Researcher: The target is a DUF2513 domain-containing protein: MKLNEDCVRAVLLDVENEYQFGSFLHLKDFEESQSSKFSKEEIEYTIIRLEEAGFIIATIDWVNARPFYVSVGSLTWKGHEFLDNVRDSKVWSETKVVASKVGSVSLSMLATIASSVITKSLGLN

The starting antibody Fv is: VH: EVQLVQSGAEVKKPGSSVKVSCKASGGSFSSSIISWVRQAPGQGLEWMGVINLEGDLINYAQKFQGRVTITADESTSTAYMELSSLRSEDTAVYYCARELLETKDRGFQYWGQGTLVTVSS VL: NFMLTQPHSVSESPGKTVTISCTRSSGDIIRHAVQWYQQRPGSAPTTVIYEFKKRPSGVPDRFSGSIDSSSNSASLTISGLKTEDEADYYCQSKWDGSSTAVFGGGTKLTVL

Backbone model:
């Protein structure tokens, strides 16, 4: 299954906007905001990879290599830094254009590209 | 008005099986997690297993693995728990509990009224 | 594989406040939602707190939940105790990476 960068950004924005201390977000919260754009399976896969990469705090319960229950806490510091680079829709659009020139890129590489796009837009080179 | 109505009390002999039903009303049955919990006389609550009806994913407590079977019938909005090879230690009240996946109230469970199963020779 | 430890019993007078602890033996308690159930004698359990602090509709606001990460515990607090609060109380943590749920041993609350 391929990681969808647009789904990554969408999930992180949902976590940022909806998270409250002492609460969890669940798969249904993301489906309600994102199901017109992404399948349940894409959302689940994205959450799994973001937790593995240390962008979010989440718990995934498994039965027979399938997700049984998904619970999402908060963004990590790493998740906040990534989102700060890609939050702006124009920066994100330009970041994806640059990333497409090299094919598939990691999340950390997307963050680096986004930071460079922001630097250029501010004239800081 | 979410309700869970369980089947009536049963008296069973050691070595036999029991199948307890849990009929759900209110909300979408297919968007449910249904757990089975038992309580021996004078004892605490003991988790037995669970079904996530959205994916038809089932898990059992290790203690009951091999003796418990959880199923569901979507056409009747009814979940079932079957416990085989009954022993006197299986005498308990058996509960179903339901979490609705269509809401944001994660962890909130509605409880059935309980089904007493007595295992005696 | 973990345990939730509750005191066996607590007692307090009507109008006072009681707190029931629920301590997790391993893994961080904040990572998995904690529920609290009330069970009156002869009755099925009912949910009084879910997701640490959330109160279902119809549950009085004198019931509250809290977390203490330093002791790896959750707590149920009942203020303004009434005689009808006399019951067994169970904490639960569920969906703990292994798709299981665990109950605490239960606490008998006596209101005298």
């Amino acid at each position: 299954m391929k990681l969808n960068e647009d789904c990554v950004r969408a999930v992180l924005l949902d976590v940022e906007n909806e998270y409250q201390f002492g609460s969890f977000l669940h798969l249904k919260d993301f489906e309600e905001s994102q199901s017109s754009k992404f399948s349940k399976e894409e959302i689940e896969y994205t959450i799994i990879r973001l937790e593995e990469a240390g962008f979010i705090i989440a718990t995934i319960d498994w039965v027979n290599a399938r997700p049984f229950y998904v619970s999402v806490g908060s963004l990590t510091w790493k998740g906040h830094e990534f989102l700060d680079n890609v939050r702006d829709s124009k920066v994100w659009s330009e970041t994806k254009v640059v990333a497409s020139k090299v094919g598939s890129v990691s999340l950390s590489m997307l963050a680096t590209i986004a930071s460079s796009v922001i630097t250029k837009s501010l004239g800081l080179n | 008005e979410v309700q869970l109505v369980q089947s009536g009390a049963e008296v069973k002999k050691p070595g036999s099986s029991v199948k307890v039903s849990c009929k759900a009303s209110g909300g979408s049955f297919s968007s449910s997690i249904i757990s089975w919990v038992r309580q021996a006389p004078g004892q605490g609550l003991e988790w037995m297993g669970v079904i996530n009806l959205e994916g038809d994913l089932i898990n059992y407590a290790q203690k009951f693995q091999g003796r418990v079977t959880i199923t569901a019938d979507e056409s009747t909005s009814t979940a079932y728990m079957e416990l085989s090879s009954l022993r006197s230690e299986d005498t308990a009240v058996y509960y179903c509990a339901r979490e609705l996946l269509e809401t944001k109230d994660r962890g909130f469970q509605y409880w059935g009224q309980g089904t007493l199963v007595t295992v005696s020779s | 594989n973990f345990m939730l430890t509750q005191p066996h019993s607590v007692s307090e007078s009507p109008g006072k406040t009681v707190t029931i602890s629920c301590t997790r033996s391993s893994g961080d308690i904040i990572r998995h939602a904690v529920q609290w159930y009330q069970q009156r004698p002869g009755s099925a359990p009912t949910t009084v707190i879910y997701e640490f602090k959330k109160r279902p509709s119809g549950v009085p606001d004198r019931f509250s939940g809290s977390i203490d990460s330093s002791s790896n515990s959750a707590s149920l607090t009942i203020s303004g105790l009434k005689t009808e609060d006399e019951a067994d109380y169970y904490c639960q943590s569920k969906w703990d990476g292994s798709s299981t749920a665990v109950f605490g041993g239960g606490t008998k609350l006596t209101v005298l």

Where do they meet?

Modeller: Mainly on target strands bearing Val63, Phe68 and Tyr69, flanked by loop residues Phe24 and His26 and charged helical residues. Numbering is sequential along each chain; antibody residues are marked heavy or light, and the rest are the target's. All structures and binding outcomes here are computed, not measured.

Researcher: True or false: light Asp96Glu/Ser99Pro strengthens binding.

Modeller: True, predicted binding improves greatly, making this candidate the template, our running best. In CDR-L3, proline keeps serine's Phe68 contact and adds Val63, while light Gly97 gains a backbone hydrogen bond with Trp62. Neither acid at light 96 makes lasting contact. Added nonpolar packing may help, but the substitutions aren't tested separately.

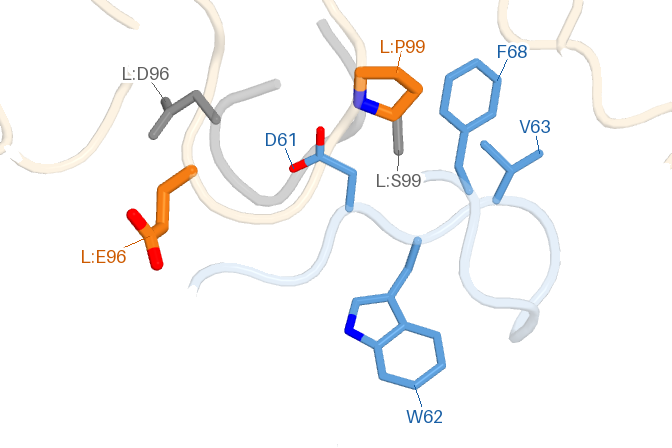
Light Asp96Glu/Ser99Pro with Asp61, Trp62, Val63 and Phe68; old side chains are gray, new ones orange and target residues blue. In every panel, a dashed line is a polar contact in that particular model; the text follows the consensus of the predictions, so the two can differ.

Researcher: How does light His32Tyr stack up against the template?

Modeller: Roughly level in predicted binding, so the template stays. The CDR-L1 histidine grazes Phe24 and Thr59; tyrosine rests against Thr59, apparently adding little.

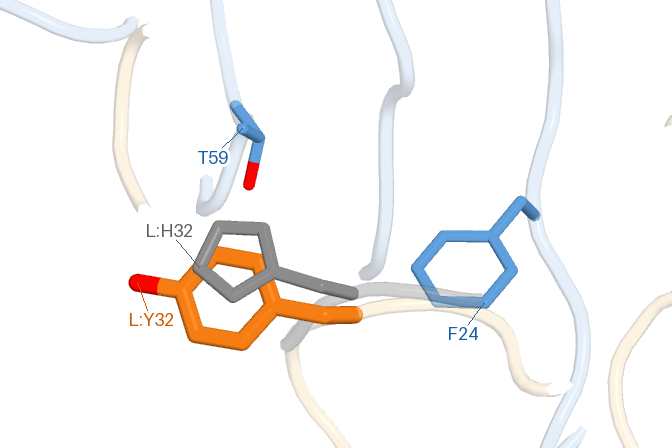
Light His32Tyr with Phe24 and Thr59.

Researcher: Would heavy Leu57Ile/light Gly97Arg mature affinity?

Modeller: No, it erodes predicted affinity. Isoleucine retains leucine's CDR-H2 contacts with Val63, Arg66 and Phe68. Arginine adds a salt bridge to the target's Glu51, while light Glu51 leaves Phe24. These contacts don't clearly explain the decline.

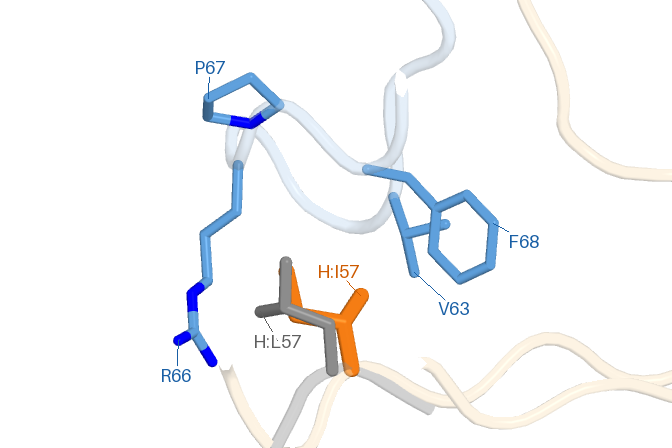
Heavy Leu57Ile with Val63, Arg66, Pro67 and Phe68.

Researcher: Does heavy Leu57Tyr strengthen the antibody's hold?

Modeller: No, modelled binding gets far weaker. Tyrosine keeps Arg66 and Phe68 and hydrogen-bonds to Pro67's backbone, but gives up Val63. This patch may need leucine's particular shape.

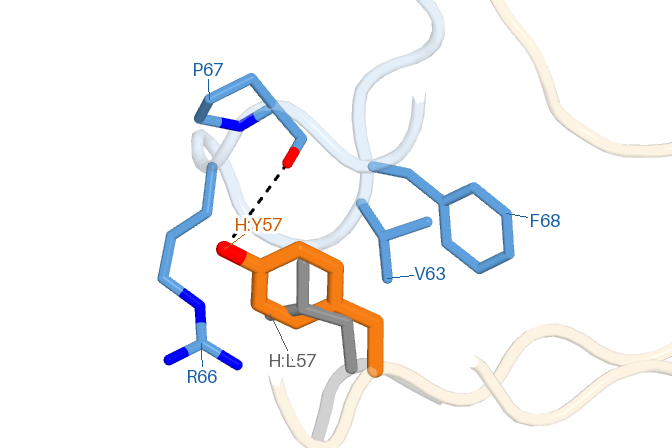
Heavy Leu57Tyr with Val63, Arg66, Pro67 and Phe68.

Researcher: Would heavy Glu54Ile/Gly107Pro make binding weaker or stronger?

Modeller: Weaker, the prediction says. Isoleucine cannot keep glutamate's salt bridge to Lys40, and the CDR-H3 proline loses glycine's faint Tyr69 contact. The antibody shifts, and heavy Glu99's hydrogen bond to Tyr69 breaks. Either substitution could be responsible.

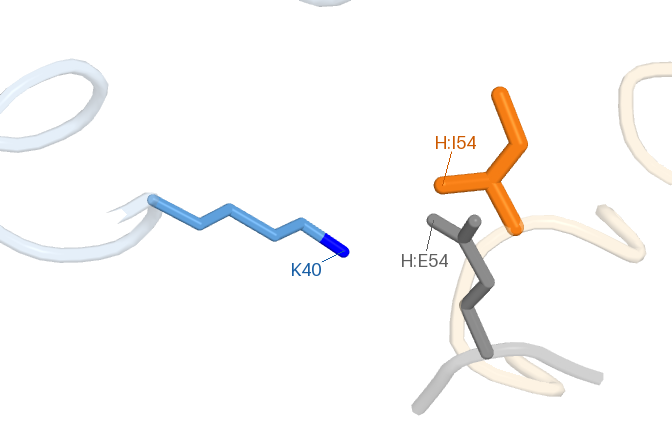
Heavy Glu54Ile with Lys40.

Researcher: Verdict on light Phe52Leu/Pro99Ala?

Modeller: Predicted beneficial, and it becomes the template. In CDR-L2, leucine keeps phenylalanine's Phe24 contact and adds Gly22. Alanine keeps Phe68 and loses Val63, but its backbone hydrogen-bonds to Asp61. Light Trp95 also settles against Phe68 and Tyr69.

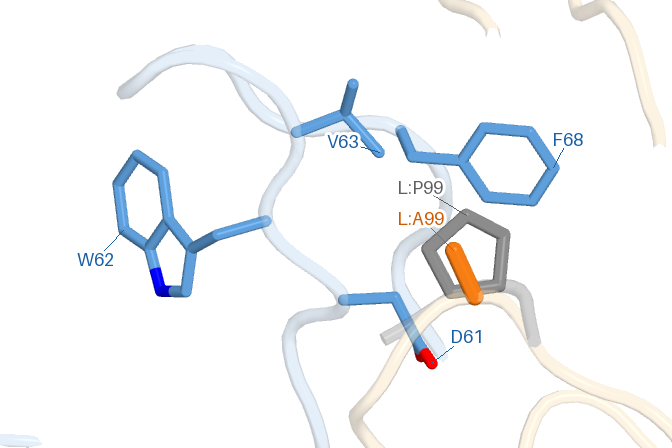
Light Pro99Ala with Asp61, Trp62, Val63 and Phe68.

Researcher: True or false: light Ala99Pro alone strengthens binding.

Modeller: False; predicted binding weakens, so alanine is preferred in this template. Proline regains Val63 but lacks the backbone NH to donate to Asp61, and light Trp95 leaves Phe68. Those losses plausibly outweigh the gain here.

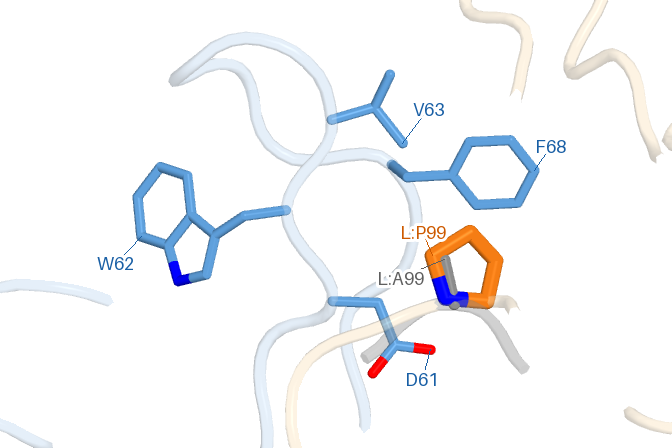
Light Ala99Pro with Asp61, Trp62, Val63 and Phe68.

Researcher: How does heavy Leu57Ile/Leu101Lys compare with the template?

Modeller: Far behind in predicted binding. Isoleucine loses Arg66, and heavy 101 trades glancing contacts with Lys28 and Tyr69 for a backbone hydrogen bond to His26. The antibody moves, breaking the links from heavy Glu54 to Lys40 and heavy Glu99 to Tyr69. That rearrangement may explain the drop.

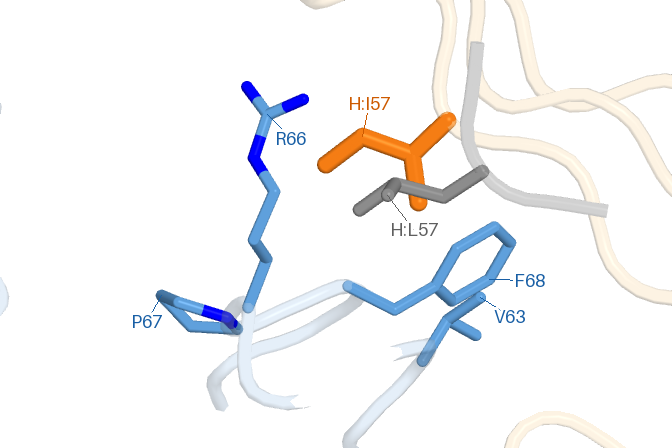
Heavy Leu57Ile with Val63, Arg66, Pro67 and Phe68.

Researcher: Would heavy Gly55Lys count as affinity-maturing?

Modeller: Yes, predicted affinity rises, and this candidate becomes the template. The CDR-H2 glycine offers only a backbone hydrogen bond to Arg66. Lysine keeps it, adding a salt bridge to Glu44 and a hydrogen bond to Pro67's backbone. Its reach and positive charge probably account for the gain.

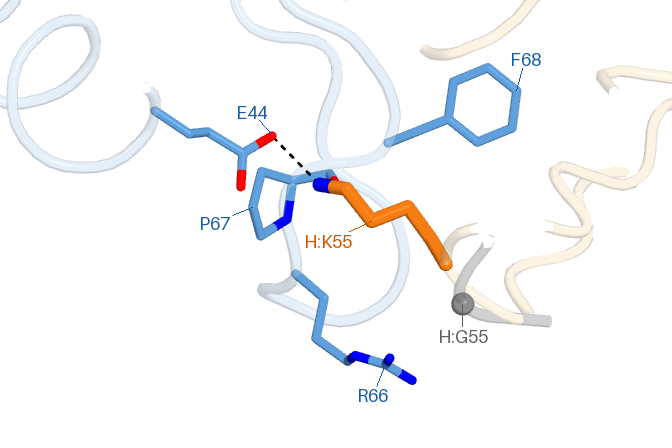
Heavy Gly55Lys with Glu44, Arg66, Pro67 and Phe68.

Researcher: Does heavy Ile33Met/light Lys53Ser tighten the hold?

Modeller: No, computed binding weakens. Methionine in CDR-H1 meets Phe68 and Tyr69 as isoleucine does, while serine loses lysine's slight touch on Phe21. The cost may be indirect, since heavy Glu99 disengages from Tyr69 and heavy Leu57 from Val63.

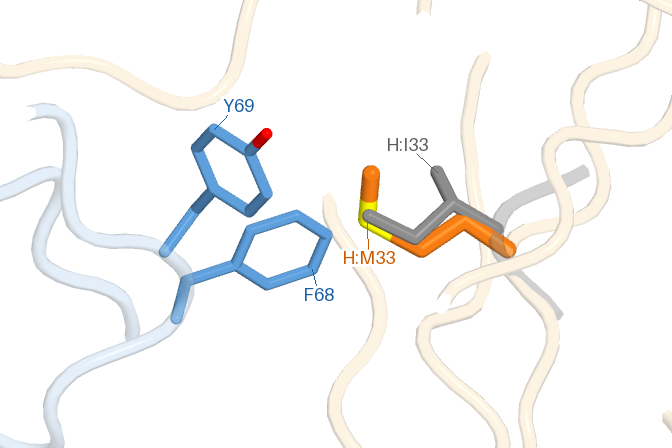
Heavy Ile33Met with Phe68 and Tyr69.

Researcher: Would light Glu51His/Gly97His bind more weakly or more strongly?

Modeller: More weakly, by prediction. Light 51 keeps Phe24 and bonds to its backbone, but loses glutamate's packing and hydrogen bond with His26. Light 97 loses its backbone bond to Asp61 and merely skims that strand. Both lost bonds could matter.

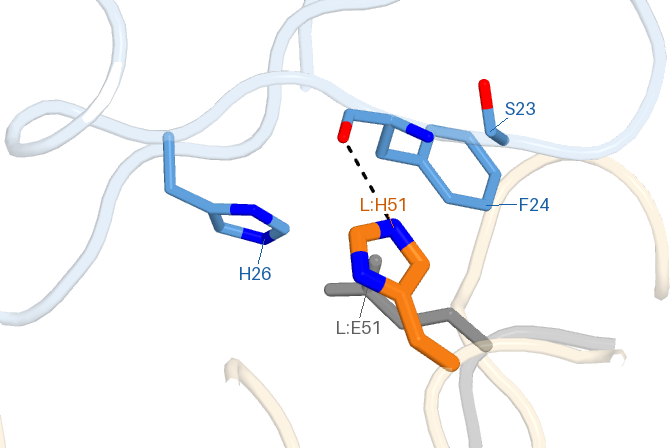
Light Glu51His with Ser23, Phe24 and His26.

Researcher: Verdict on heavy Asn52Thr/Glu99Tyr?

Modeller: Strongly detrimental to predicted binding. Threonine still touches Phe68 but lacks asparagine's hydrogen bond to its backbone, perhaps being too short. Tyrosine preserves glutamate's packing and bonding with Tyr69, although heavy Arg106 loses its bond there. The substitutions' effects can't be separated.

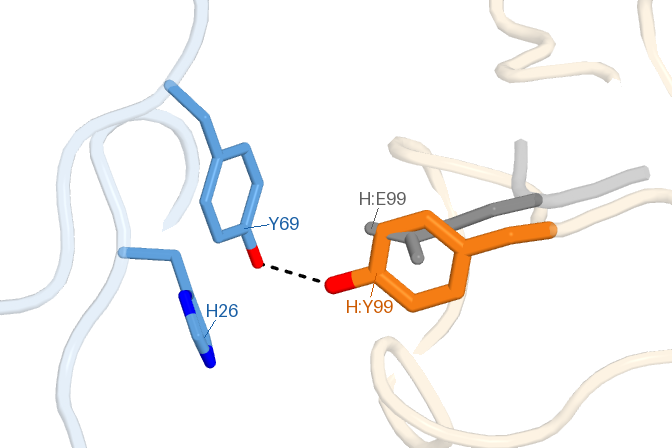
Heavy Glu99Tyr with His26 and Tyr69.

Researcher: True or false: heavy Thr103His/light Trp95Val improves binding.

Modeller: False; it is expected to weaken. Histidine loses threonine's marginal Lys28 contact. Tryptophan lies against Phe68 and Tyr69, whereas the smaller valine only brushes Asp61. Lost aromatic packing is a plausible cause, though not an isolated one.

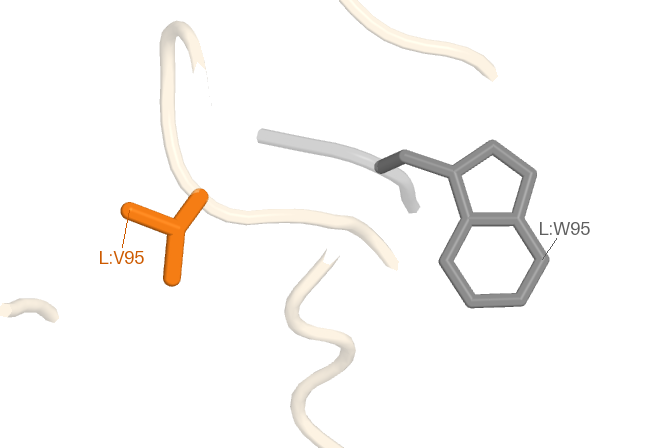
Light Trp95Val, with the previous antibody overlaid on the new pose and no target residue near enough to draw.

Researcher: How does heavy Thr103Asp/light Arg31Lys stack up?

Modeller: Behind the template in modelled binding. Aspartate, like threonine, hardly reaches Lys28. The CDR-L1 arginine hydrogen-bonds to Thr59 and Ala58's backbone, while lysine bonds only to Thr59, through its own backbone. Arginine's branched tip may suit this strand better.

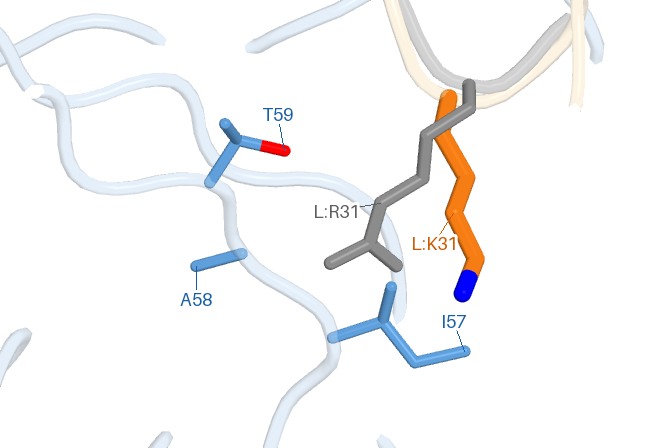
Light Arg31Lys with Ile57, Ala58 and Thr59.

Researcher: Is heavy Glu54Gln/Arg106Tyr affinity-maturing?

Modeller: No, predicted affinity stays flat, and the template stands. Glutamine gives up the Lys40 salt bridge; tyrosine keeps arginine's His26 contact but not its Tyr69 bond. Gains elsewhere, including light Lys94 pairing with Asp61, may compensate.

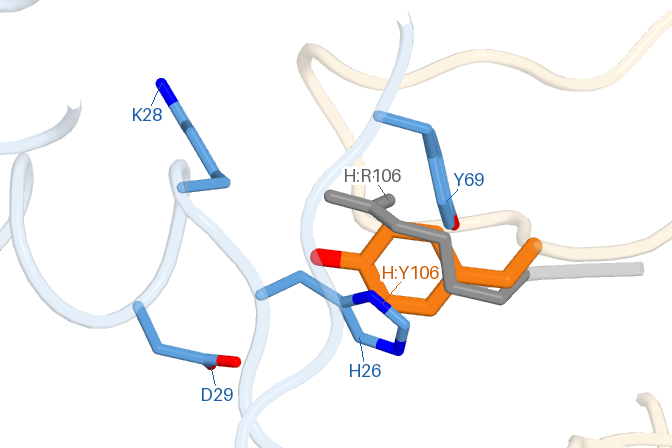
Heavy Arg106Tyr with His26, Lys28, Asp29 and Tyr69.

Researcher: Does light Ala99His strengthen the hold?

Modeller: No, computed binding stays roughly where it is, so alanine remains. Histidine also bonds to Asp61 and touches Phe68, and it adds Tyr69. Light Trp95 loses both rings, however, suggesting an even trade.

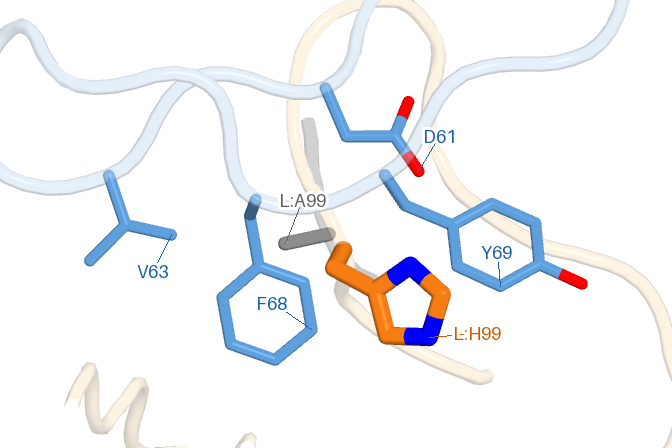
Light Ala99His with Asp61, Val63, Phe68 and Tyr69.

Researcher: Would light Lys53Arg/Ala99Pro make binding weaker or stronger?

Modeller: Probably neither; predictions are roughly equal, and the template stays. Where lysine grazes Phe21, arginine hydrogen-bonds to its backbone. Proline gains Val63 but loses alanine's backbone bond to Asp61. Arginine may offset proline's earlier cost, though the template has changed since.

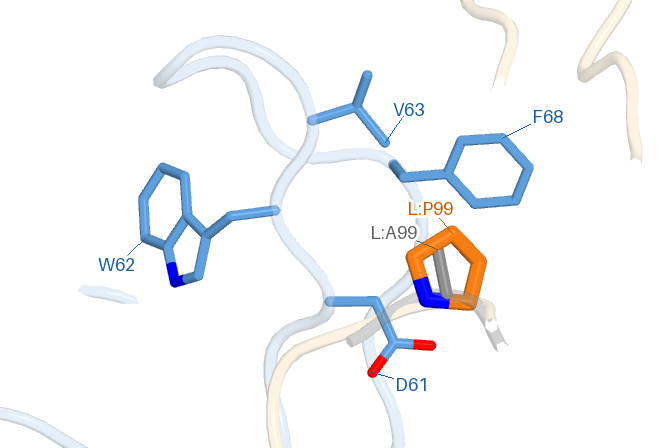
Light Ala99Pro with Asp61, Trp62, Val63 and Phe68.

Researcher: Which candidate is best overall?

Modeller: The one carrying heavy Gly55Lys and light Phe52Leu/Asp96Glu/Ser99Ala relative to the start. Its predicted binding is far better, and its interface is confidently modelled: VH: EVQLVQSGAEVKKPGSSVKVSCKASGGSFSSSIISWVRQAPGQGLEWMGVINLEKDLINYAQKFQGRVTITADESTSTAYMELSSLRSEDTAVYYCARELLETKDRGFQYWGQGTLVTVSS VL: NFMLTQPHSVSESPGKTVTISCTRSSGDIIRHAVQWYQQRPGSAPTTVIYELKKRPSGVPDRFSGSIDSSSNSASLTISGLKTEDEADYYCQSKWEGSATAVFGGGTKLTVL

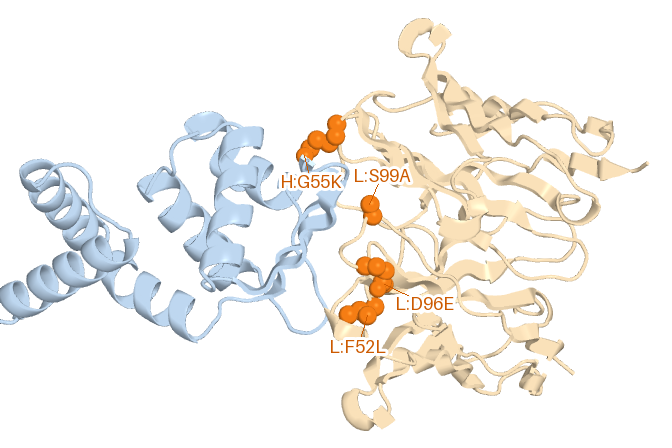
The final complex, with the target pale blue, the antibody pale orange and side chains differing from the start as orange spheres.

Researcher: What does this target want from a binder?

Modeller: The predictions favor nonpolar cover over Val63, Phe68 and Tyr69 from heavy Ile33, heavy Val50, heavy Leu57 and light Trp95, with light Leu52 against Phe24. Around that, they favor hydrogen-bonding partners: heavy Asn52 for Phe68's backbone, heavy Glu99 for Tyr69, light Arg31 for Ala58 and Thr59, and light Glu51 for His26. Complementary charges meet the helices, with heavy Lys55 at Glu44, heavy Lys104 at Asp29 and Glu32, and the possibly replaceable heavy Glu54 at Lys40.

Single substitutions give the firmest guidance: lysine at heavy 55, leucine over tyrosine at heavy 57, and an Asp61 hydrogen-bond donor, alanine or histidine, at light 99. Paired substitutions argue, less certainly, against shrinking light Trp95, putting isoleucine at heavy 57, or disturbing those hydrogen-bonding partners.